# Side-chain replacements in a minibinder for a Streptomyces acetyltransferase

The surface this binder covers on its target, an acetyltransferase from Streptomyces, is a stretch of helix flanked by loops. It is rich in charged side chains, with a few hydrophobic ones among them. The binder is a helical miniprotein of 79 residues.

Target sequence: MDYSIRTLRADEWEQAREIRLAALQDPIAHLAFLDTYEAAVERPDAFWKDRAEGASESGDGSVLQFVAEAPDGSWAGTITLLVERPSDEVKFGEAAKVDQTHIVGVYVRPEARGTGVIDALFRAGVEWSWTVPAPAVARVRLYVHEENARAASFYRRFGFVATGDAVAVPGDAGARELEYELVRPSVGAGSGAGA

Starting binder: MRKKRTREEIEEFLKKYKRNLQFGGMPSETKKAIKEAKSDEELDKVIEKLFREYFRLPPEDRELIKRLYKKLFGEEIEE

Predicted structure:
Amino acid sequence: MDYSIRTLRADEWEQAREIRLAALQDPIAHLAFLDTYEAAVERPDAFWKDRAEGASESGDGSVLQFVAEAPDGSWAGTITLLVERPSDEVKFGEAAKVDQTHIVGVYVRPEARGTGVIDALFRAGVEWSWTVPAPAVARVRLYVHEENARAASFYRRFGFVATGDAVAVPGDAGARELEYELVRPSVGAGSGAGA
Amino acid sequence: MRKKRTREEIEEFLKKYKRNLQFGGMPSETKKAIKEAKSDEELDKVIEKLFREYFRLPPEDRELIKRLYKKLFGEEIEE
């Protein structure tokens, strides 16, 4: 694979804006994102600068965006990890019951799909989740629109498991987003060793 | 009529939810106004203005801001 997976830098706000706008113009954007291209394109530069800083290593560690960068510097895809604590007000879904991360903002450009980019992005985000300072993260969660079968299939192959919980899609009482989780593997003595 | 809050209550709230209020683009001029407010009444007005300006944010941030407003002031914010 020719892509490098790395974290967003705060001074890359223009590139972060560009890939976000591309994601919002994707044919399935309505299944993946609440925001719209029409609203986002009008937001001022200050919004994008503040968003990029907060999602970079310059932020406070509660949000981190990963990018897949080609050798020529172009970006093939991205995901964002949100750290969620039981005491926090979360942005998406139900309140956190354990210390966790939450994957949002998943996008891969059409020409990079089927190349392993999304798998590499998820590996990086999940591995980072296990390094979050105490209290230690117990799981990674995400939500997927019930009609987005392709995304759900990938999440299951990656190792996510449906929790059985769901939330309503805002503005569409007949549609739901389904929760999936990846529980942190046990690394303690004796756990899993009894094979 | 919403509750008026003291500076101490507002500062404790802002400290607790700082990450939520920075992510999604709190304007620099609002951050300055919070720092420079000299009275409970002045700070209360700055915070009210901030919340009302957040309706231009992405939907998920806007919904979060609605919940935070209710926690701080005890009533629903109107769009």
């Amino acid at each position: 694979m020719d892509y490098s997976i790395r974290t967003l830098r705060a001074d890359e706000w223009e590139q972060a804006r560009e890939i976000r706008l591309a994601a919002l113009q994707d044919p399935i954007a309505h299944l993946a994102f609440l925001d719209t291209y029409e609203a986002a394109v009008e937001r001022p530069d200050a919004f994008w600068k503040d968003r990029a800083e907060g999602a970079s290593e310059s932020g406070d560690g509660s949000v981190l965006q990963f990018v897949a960068e080609a050798p020529d510097g172009s970006w093939a895809g991205t995901i964002t990890l949100l750290v969620e604590r039981p005491s926090d007000e979360v942005k998406f879904g139900e309140a956190a019951k354990v210390d966790q991360t939450h994957i949002v903002g998943v996008y891969v450009r059409p020409e990079a799909r089927g190349t392993g980019v999304i798998d590499a992005l998820f590996r990086a985000g999940v591995e980072w989740s296990w390094t979050v300072p105490a209290p230690a993260v117990a799981r990674v969660r995400l939500y997927v629109h019930e009609e987005n079968a392709r995304a759900a299939s990938f999440y299951r192959r990656f190792g996510f498991v449906a929790t059985g919980d769901a939330v309503a899609v805002p503005g569409d009482a007949g549609a739901r987003e389904l929760e999936y989780e990846l529980v942190r593997p046990s690394v303690g003595a004796g756990s899993g060793a009894g094979a | 009529m919403r509750k008026k809050r003291t500076r101490e209550e507002i500062e404790e709230f802002l400290k607790k939810y700082k990450r939520n209020l920075q992510f999604g683009g709190m304007p620099s001029e609002t951050k300055k106004a919070i720092k420079e407010a000299k009275s409970d009444e002045e700070l209360d007005k700055v915070i009210e203005k901030l919340f009302r300006e957040y309706f231009r944010l992405p939907p998920e941030d806007r919904e979060l801001i609605k919940r935070l407003y209710k926690k701080l002031f005890g009533e629903e914010i109107e769009e």

Every structure here is computed, and every effect on binding is a prediction model's educated guess, with no measurement behind it.

At the start, the binder's first and fourth helices gather around the target loop carrying E89, V90 and K91. The end of its third helix and the following loop lie against target L34, D35, R43 and F47.

## F23I and D61L

The first mutant, F23I with D61L, ranks far worse than the starting design. Binder F23 rests against target V63 and K91, and binder D61 forms a salt bridge with that lysine. The replacements remove both ring and charge, and the model cannot place the mutant reliably, so its new contacts are unknown.

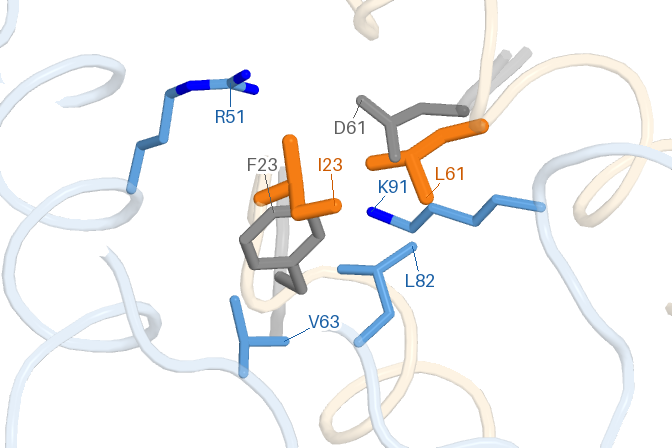
F23I and D61L laid onto the earlier pose near target R51, V63, L82 and K91, with old side chains gray, new ones orange and target residues blue. Each close-up shows one of several predicted models, with close polar atoms joined by dashes; the text counts only contacts that most of the models share.

## G25N and L68N

Combining G25N and L68N is predicted to be deleterious. Binder G25, in a loop, only grazes target D50, while L68 in the fourth helix leans on target E89. Asparagine reduces flexibility at one site and hydrophobic surface at the other; either could explain why the pose becomes uncertain.

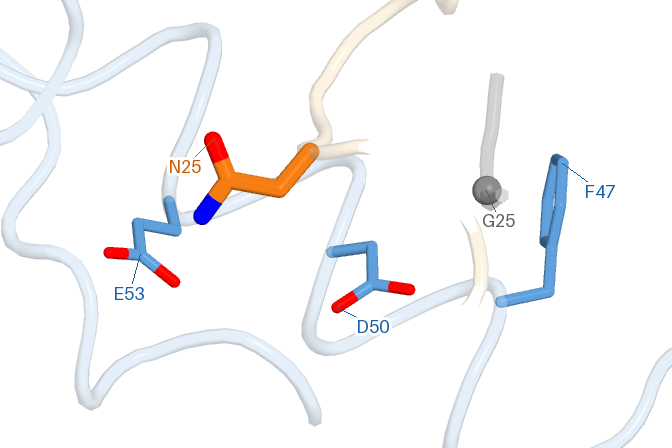
G25N laid onto the earlier pose, with target F47, D50 and E53.

## F23L and E60V

With F23L and E60V, the binder is much less likely to bind, by the model. Binder F23 and the loop residue E60 both touch target K91. Aliphatic side chains supply neither a flat ring nor a negative charge beside that lysine, and no dependable complex emerges.

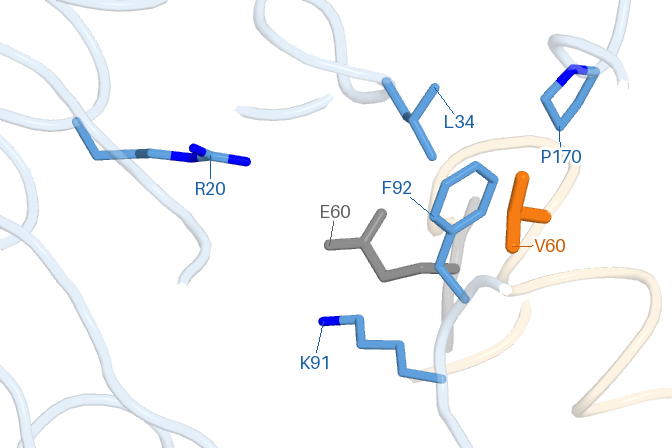
E60V with target R20, L34, K91, F92 and P170.

## F23H and P58F

The F23H and P58F mutant ranks lower. Binder P58 sits against target D35, R43 and F47, where phenylalanine may be too bulky. Histidine keeps a ring at binder position 23, but a smaller, more polar one. The placement is too doubtful to separate these effects.

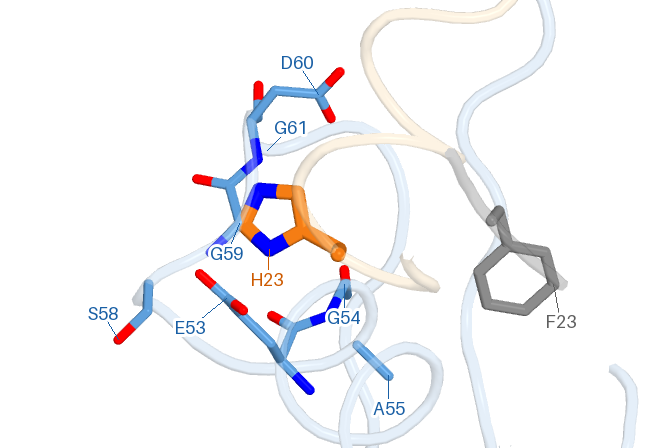
F23H laid onto the earlier pose, with target E53, G54, A55, S58, G59, D60 and G61.

## F23R and L64E

F23R together with L64E is predicted to be strongly deleterious. Binder L64, in the fourth helix, lies against target E89 and K91. The replacements could put glutamate beside target E89 and arginine beside target K91, so repulsion is plausible, though the model settles on no arrangement.

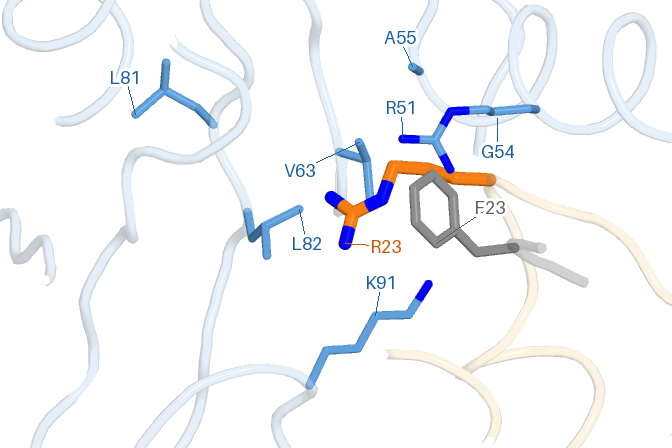
F23R laid onto the earlier pose, with target R51, G54, A55, V63, L81, L82 and K91.

## L57K and E60Y

L57K and E60Y leave the binder ranking far lower, with its position unresolved. Binder L57, ending the third helix, makes a hydrophobic contact with target F47 that lysine probably suits less well. Tyrosine meanwhile removes the acid next to target K91.

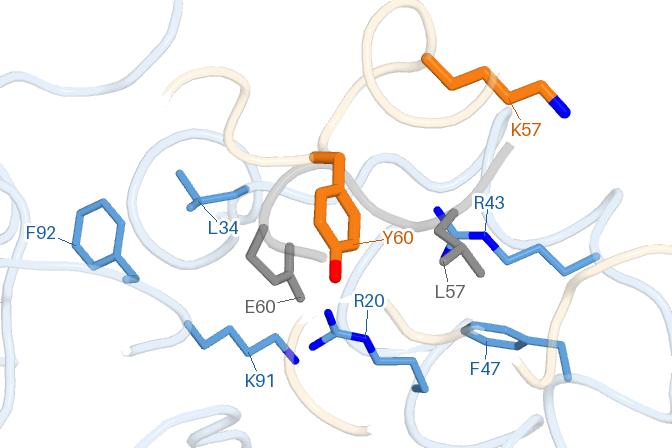
E60Y and L57K with target R20, L34, R43, F47, K91 and F92.

## R56K and P58I

The pairing of R56K and P58I is predicted to be strongly beneficial. Binder R56 makes a backbone hydrogen bond to target R43, whereas K56 has no lasting contact. I58 keeps proline's contacts with target R43 and F47 but leaves D35.

The interface shifts elsewhere too. Binder Q22 reaches target G54, and F23 gains target A55 and T80, while binder L57 lets go of target F47 and P59 of target L34 and D35. Replacing a rigid proline may let the loop reseat, although the lysine could also contribute. This becomes the best design so far, and both replacements carry forward.

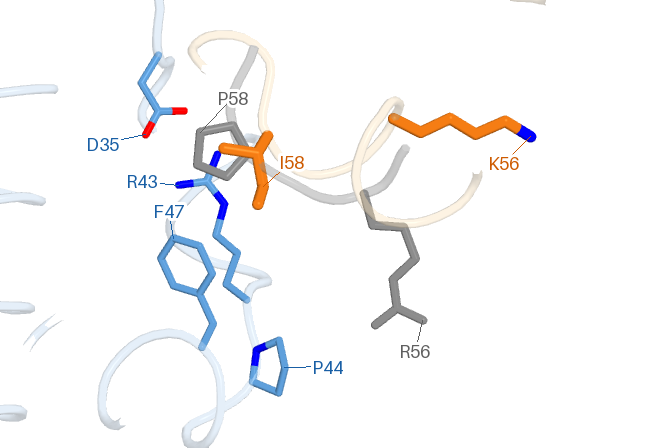
P58I and R56K with target D35, R43, P44 and F47.

## G25K and I58W

Adding G25K and I58W makes binding far less likely, by the model, and the pose unreliable. Binder G25 brushes target F47 and D50, and I58 fits against target R43 and F47. Like phenylalanine before it, tryptophan may overfill that spot, but the loop also loses its glycine again.

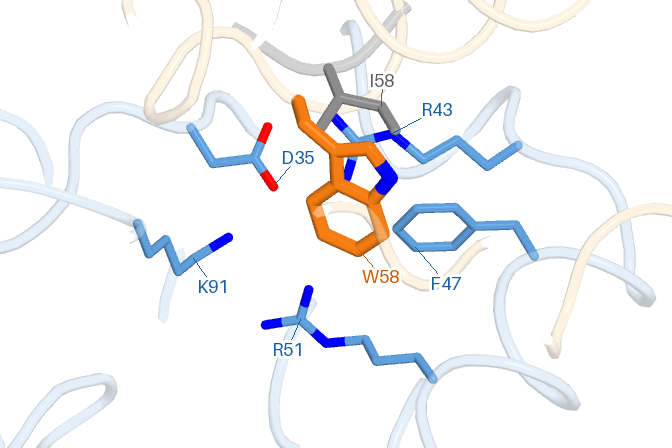
I58W laid onto the earlier pose, with target D35, R43, F47, R51 and K91.

## Y17E and L68I

The mutant carrying Y17E and L68I ranks far below the best design so far. Binder Y17, in the first helix, rests on target E89, which L68 now hardly reaches. No clear pose results, but an acid in place of the ring would be expected to repel E89.

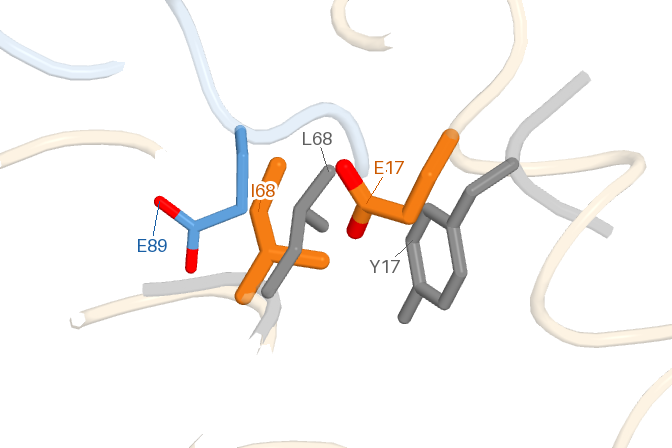
Y17E and L68I with target E89.

## L64F and L68K

For L64F with L68K, the prediction is severely deleterious. Both binder leucines lie near target E89, L64 in firmer contact. Lysine might in principle pair with that acid, yet the model finds no convincing fit. Phenylalanine may be the wrong shape, or lysine may disturb the helix's packing.

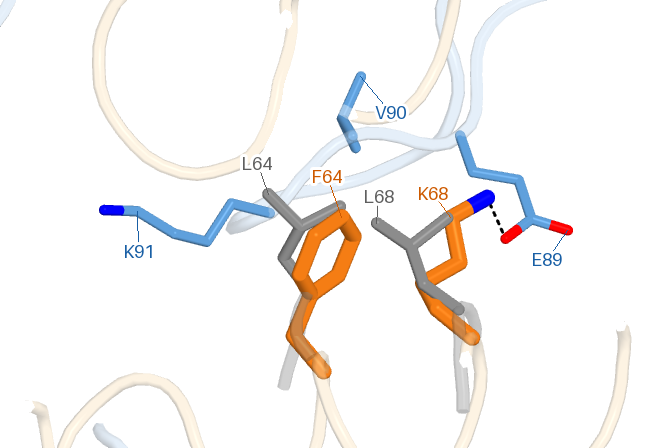
L64F and L68K with target E89, V90 and K91.

## E60F and L64V

E60F plus L64V ranks much worse, without a trustworthy pose. In the best design so far, binder E60 forms salt bridges with target R20, R51 and K91 and touches L34 and D35, despite the latter's like charge. Phenylalanine cannot pair with those positive charges, and valine shortens the binder's reach toward target E89.

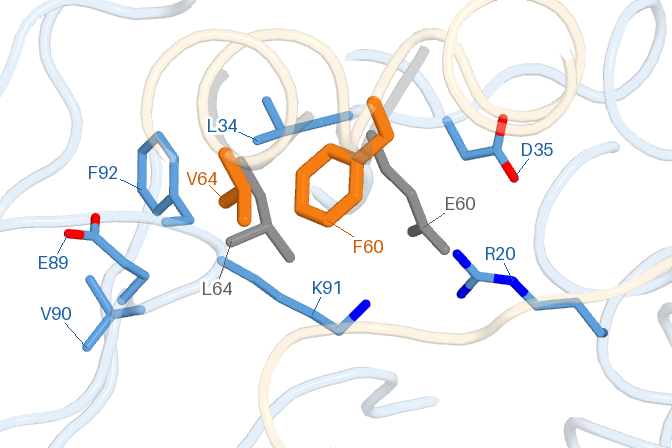
E60F and L64V with target R20, L34, D35, E89, V90, K91 and F92.

## G24Y and R67M

By the model, a binder with G24Y and R67M is far less likely to bind. Binder G24 skims target F47. R67, in the fourth helix, makes a salt bridge with target E89 and a hydrogen bond to the V90 backbone. Methionine can reproduce neither, which may be why the docking is uncertain, though tyrosine's bulk could matter too.

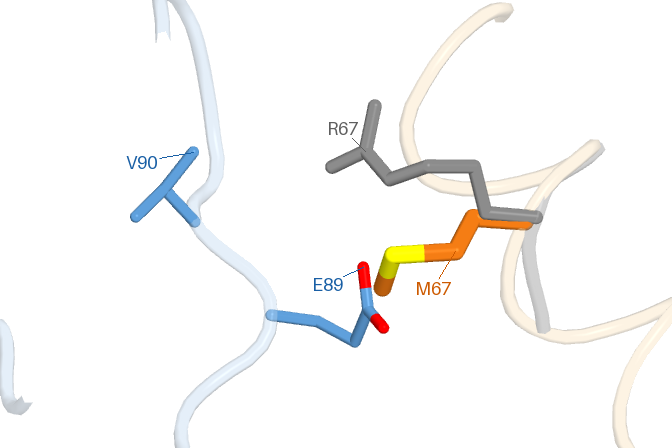
R67M laid onto the earlier pose, with target E89 and V90.

## E60N and R67V

Introducing E60N and R67V is predicted to be highly deleterious. Asparagine is polar but has no charge for target R20, R51 and K91, and valine has none for target E89. The binder loses its defined position, consistent with a need for at least one of the original charges.

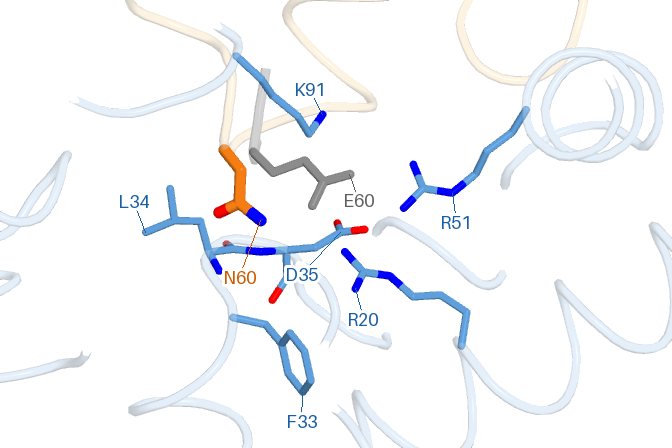
E60N laid onto the earlier pose, with target R20, F33, L34, D35, R51 and K91.

## G24L and I58L

G24L with I58L ranks far higher. Binder L24 meets target F47 as lightly as glycine does, and L58 touches target R43 and F47 just as isoleucine does. Binder Q22 gains a hydrogen bond to the target's D50 backbone, while F23 loses target R51, A55 and T80.

These contacts do not readily explain so large a gain; leucine at position 24 might steady the end of the first helix. Both replacements are kept in the new best design so far.

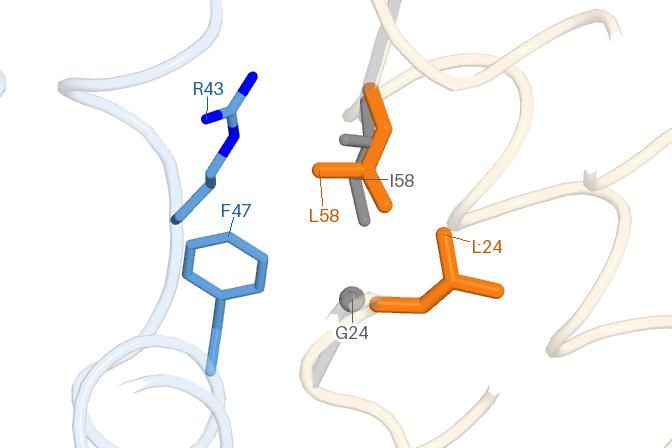
I58L and G24L with target R43 and F47.

## F23Y and D61S

With F23Y and D61S, the design is more likely to bind, by the model. Binder F23 touches target V63, whereas Y23 lies against target R51, L82 and K91. Tyrosine keeps the large ring and adds a hydroxyl, which may suit this partly charged spot. Binder S61 gives up aspartate's salt bridge to target K91 and makes no stable contact, so that bridge appears dispensable here.

Binder E60 also loses its bridge to target K91, which binder L64 now touches. Binder R19 leaves target V83 and D88 for a salt bridge with target D60. Neither replacement can be credited alone, and both join the best design so far.

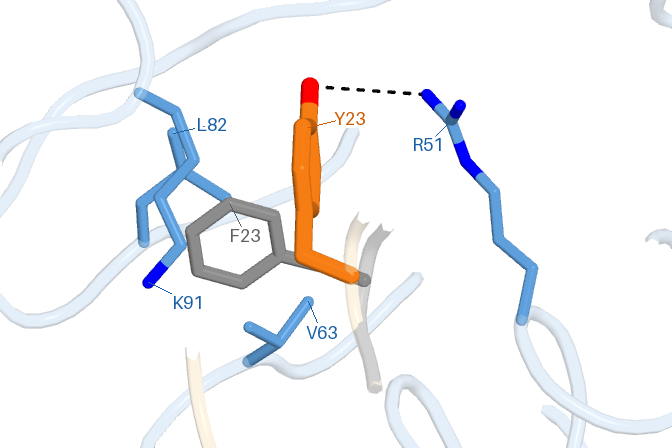
F23Y with target R51, V63, L82 and K91.

## Y23M and E60R

Y23M and E60R together rank far worse, with no credible pose. Methionine removes the ring lying against target R51, L82 and K91. Arginine reverses the binder charge that pairs with target R20 and R51, probably turning attraction into repulsion.

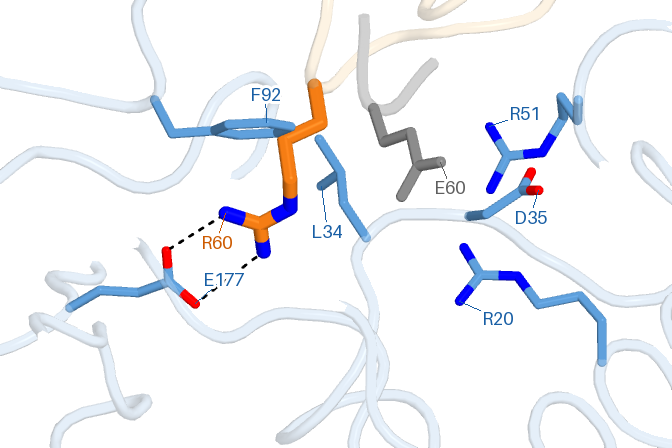
E60R with target R20, L34, D35, R51, F92 and E177.

## R19Y and S28E

The R19Y and S28E mutant is much less likely to bind, by the model, which cannot position it firmly. Binder R19 touches target S62 and pairs with target D60, a salt bridge tyrosine cannot make. Binder S28, in the second helix, hydrogen bonds to target D50 through backbone and side chain; glutamate would set acid against acid.

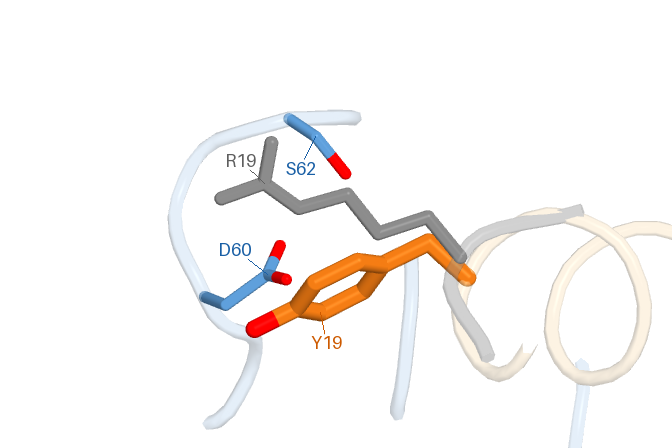
R19Y laid onto the earlier pose, with target D60 and S62.

## S28A and L64Y

S28A combined with L64Y is predicted to be strongly deleterious. Binder A28 loses serine's hydrogen bonds to target D50. Y64 keeps leucine's contacts with target E89 and K91, adding V90 and a hydrogen bond to the E89 backbone.

Binder M26 picks up a backbone hydrogen bond to target D50 as Q22 loses its own. Binder R19 swings from target D60 back to D88, close to the like-charged R85. Tyrosine's extra contacts apparently fail to offset these shifts, or its bulk may help cause them.

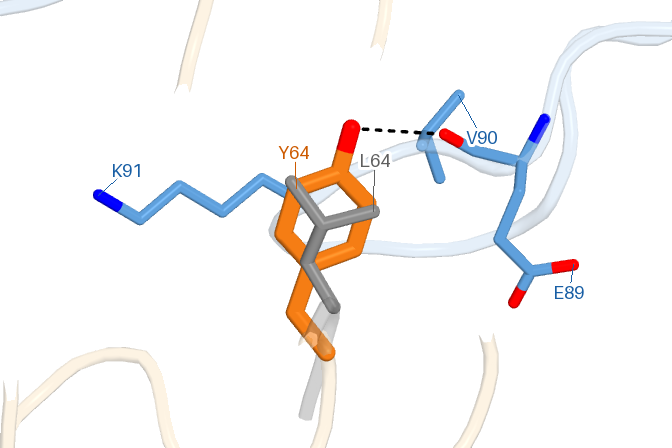
L64Y with target E89, V90 and K91.

## What this target wants from a binder

The best design overall carries F23Y, G24L, R56K, P58L and D61S. It ranks far better than the start, with a confidently predicted interface.

Final binder: MRKKRTREEIEEFLKKYKRNLQYLGMPSETKKAIKEAKSDEELDKVIEKLFREYFKLLPESRELIKRLYKKLFGEEIEE

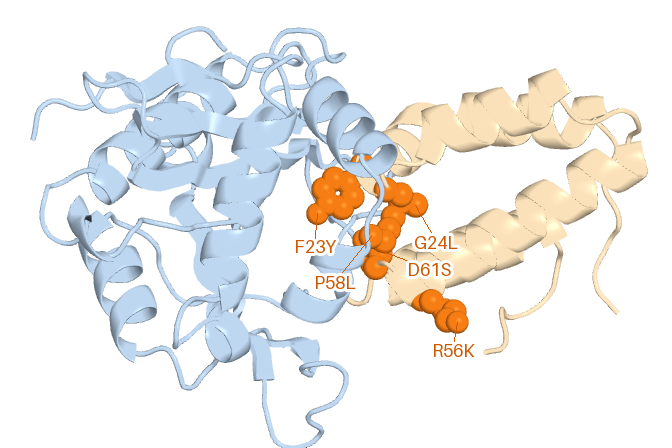
The final complex, with the target pale blue, the binder pale orange and side chains that differ from the start as orange spheres.

Because replacements come in pairs, preferences at single positions are inferences. The predictions favor matched charges: binder E60 against target R20 and R51, binder R67 and the untested K71 against target E89, and binder R19 against target D60. They also favor keeping binder Y17 and L64 beside target E89, and a small hydrogen-bonding serine at binder position 28 facing target D50.

For packing, they favor a large ring at binder position 23, with tyrosine against target R51, L82 and K91 in the best design. Position 58 appears to want a medium aliphatic side chain, leucine or isoleucine, against target R43 and F47.

The predictions argue against aromatic bulk at binder position 58, aliphatic or basic residues at 23, and removing the charges at 60 or 67. Acids facing target D50 or E89 are also disfavored, and every mutant that replaces binder G25, L64 or L68 ranks lower.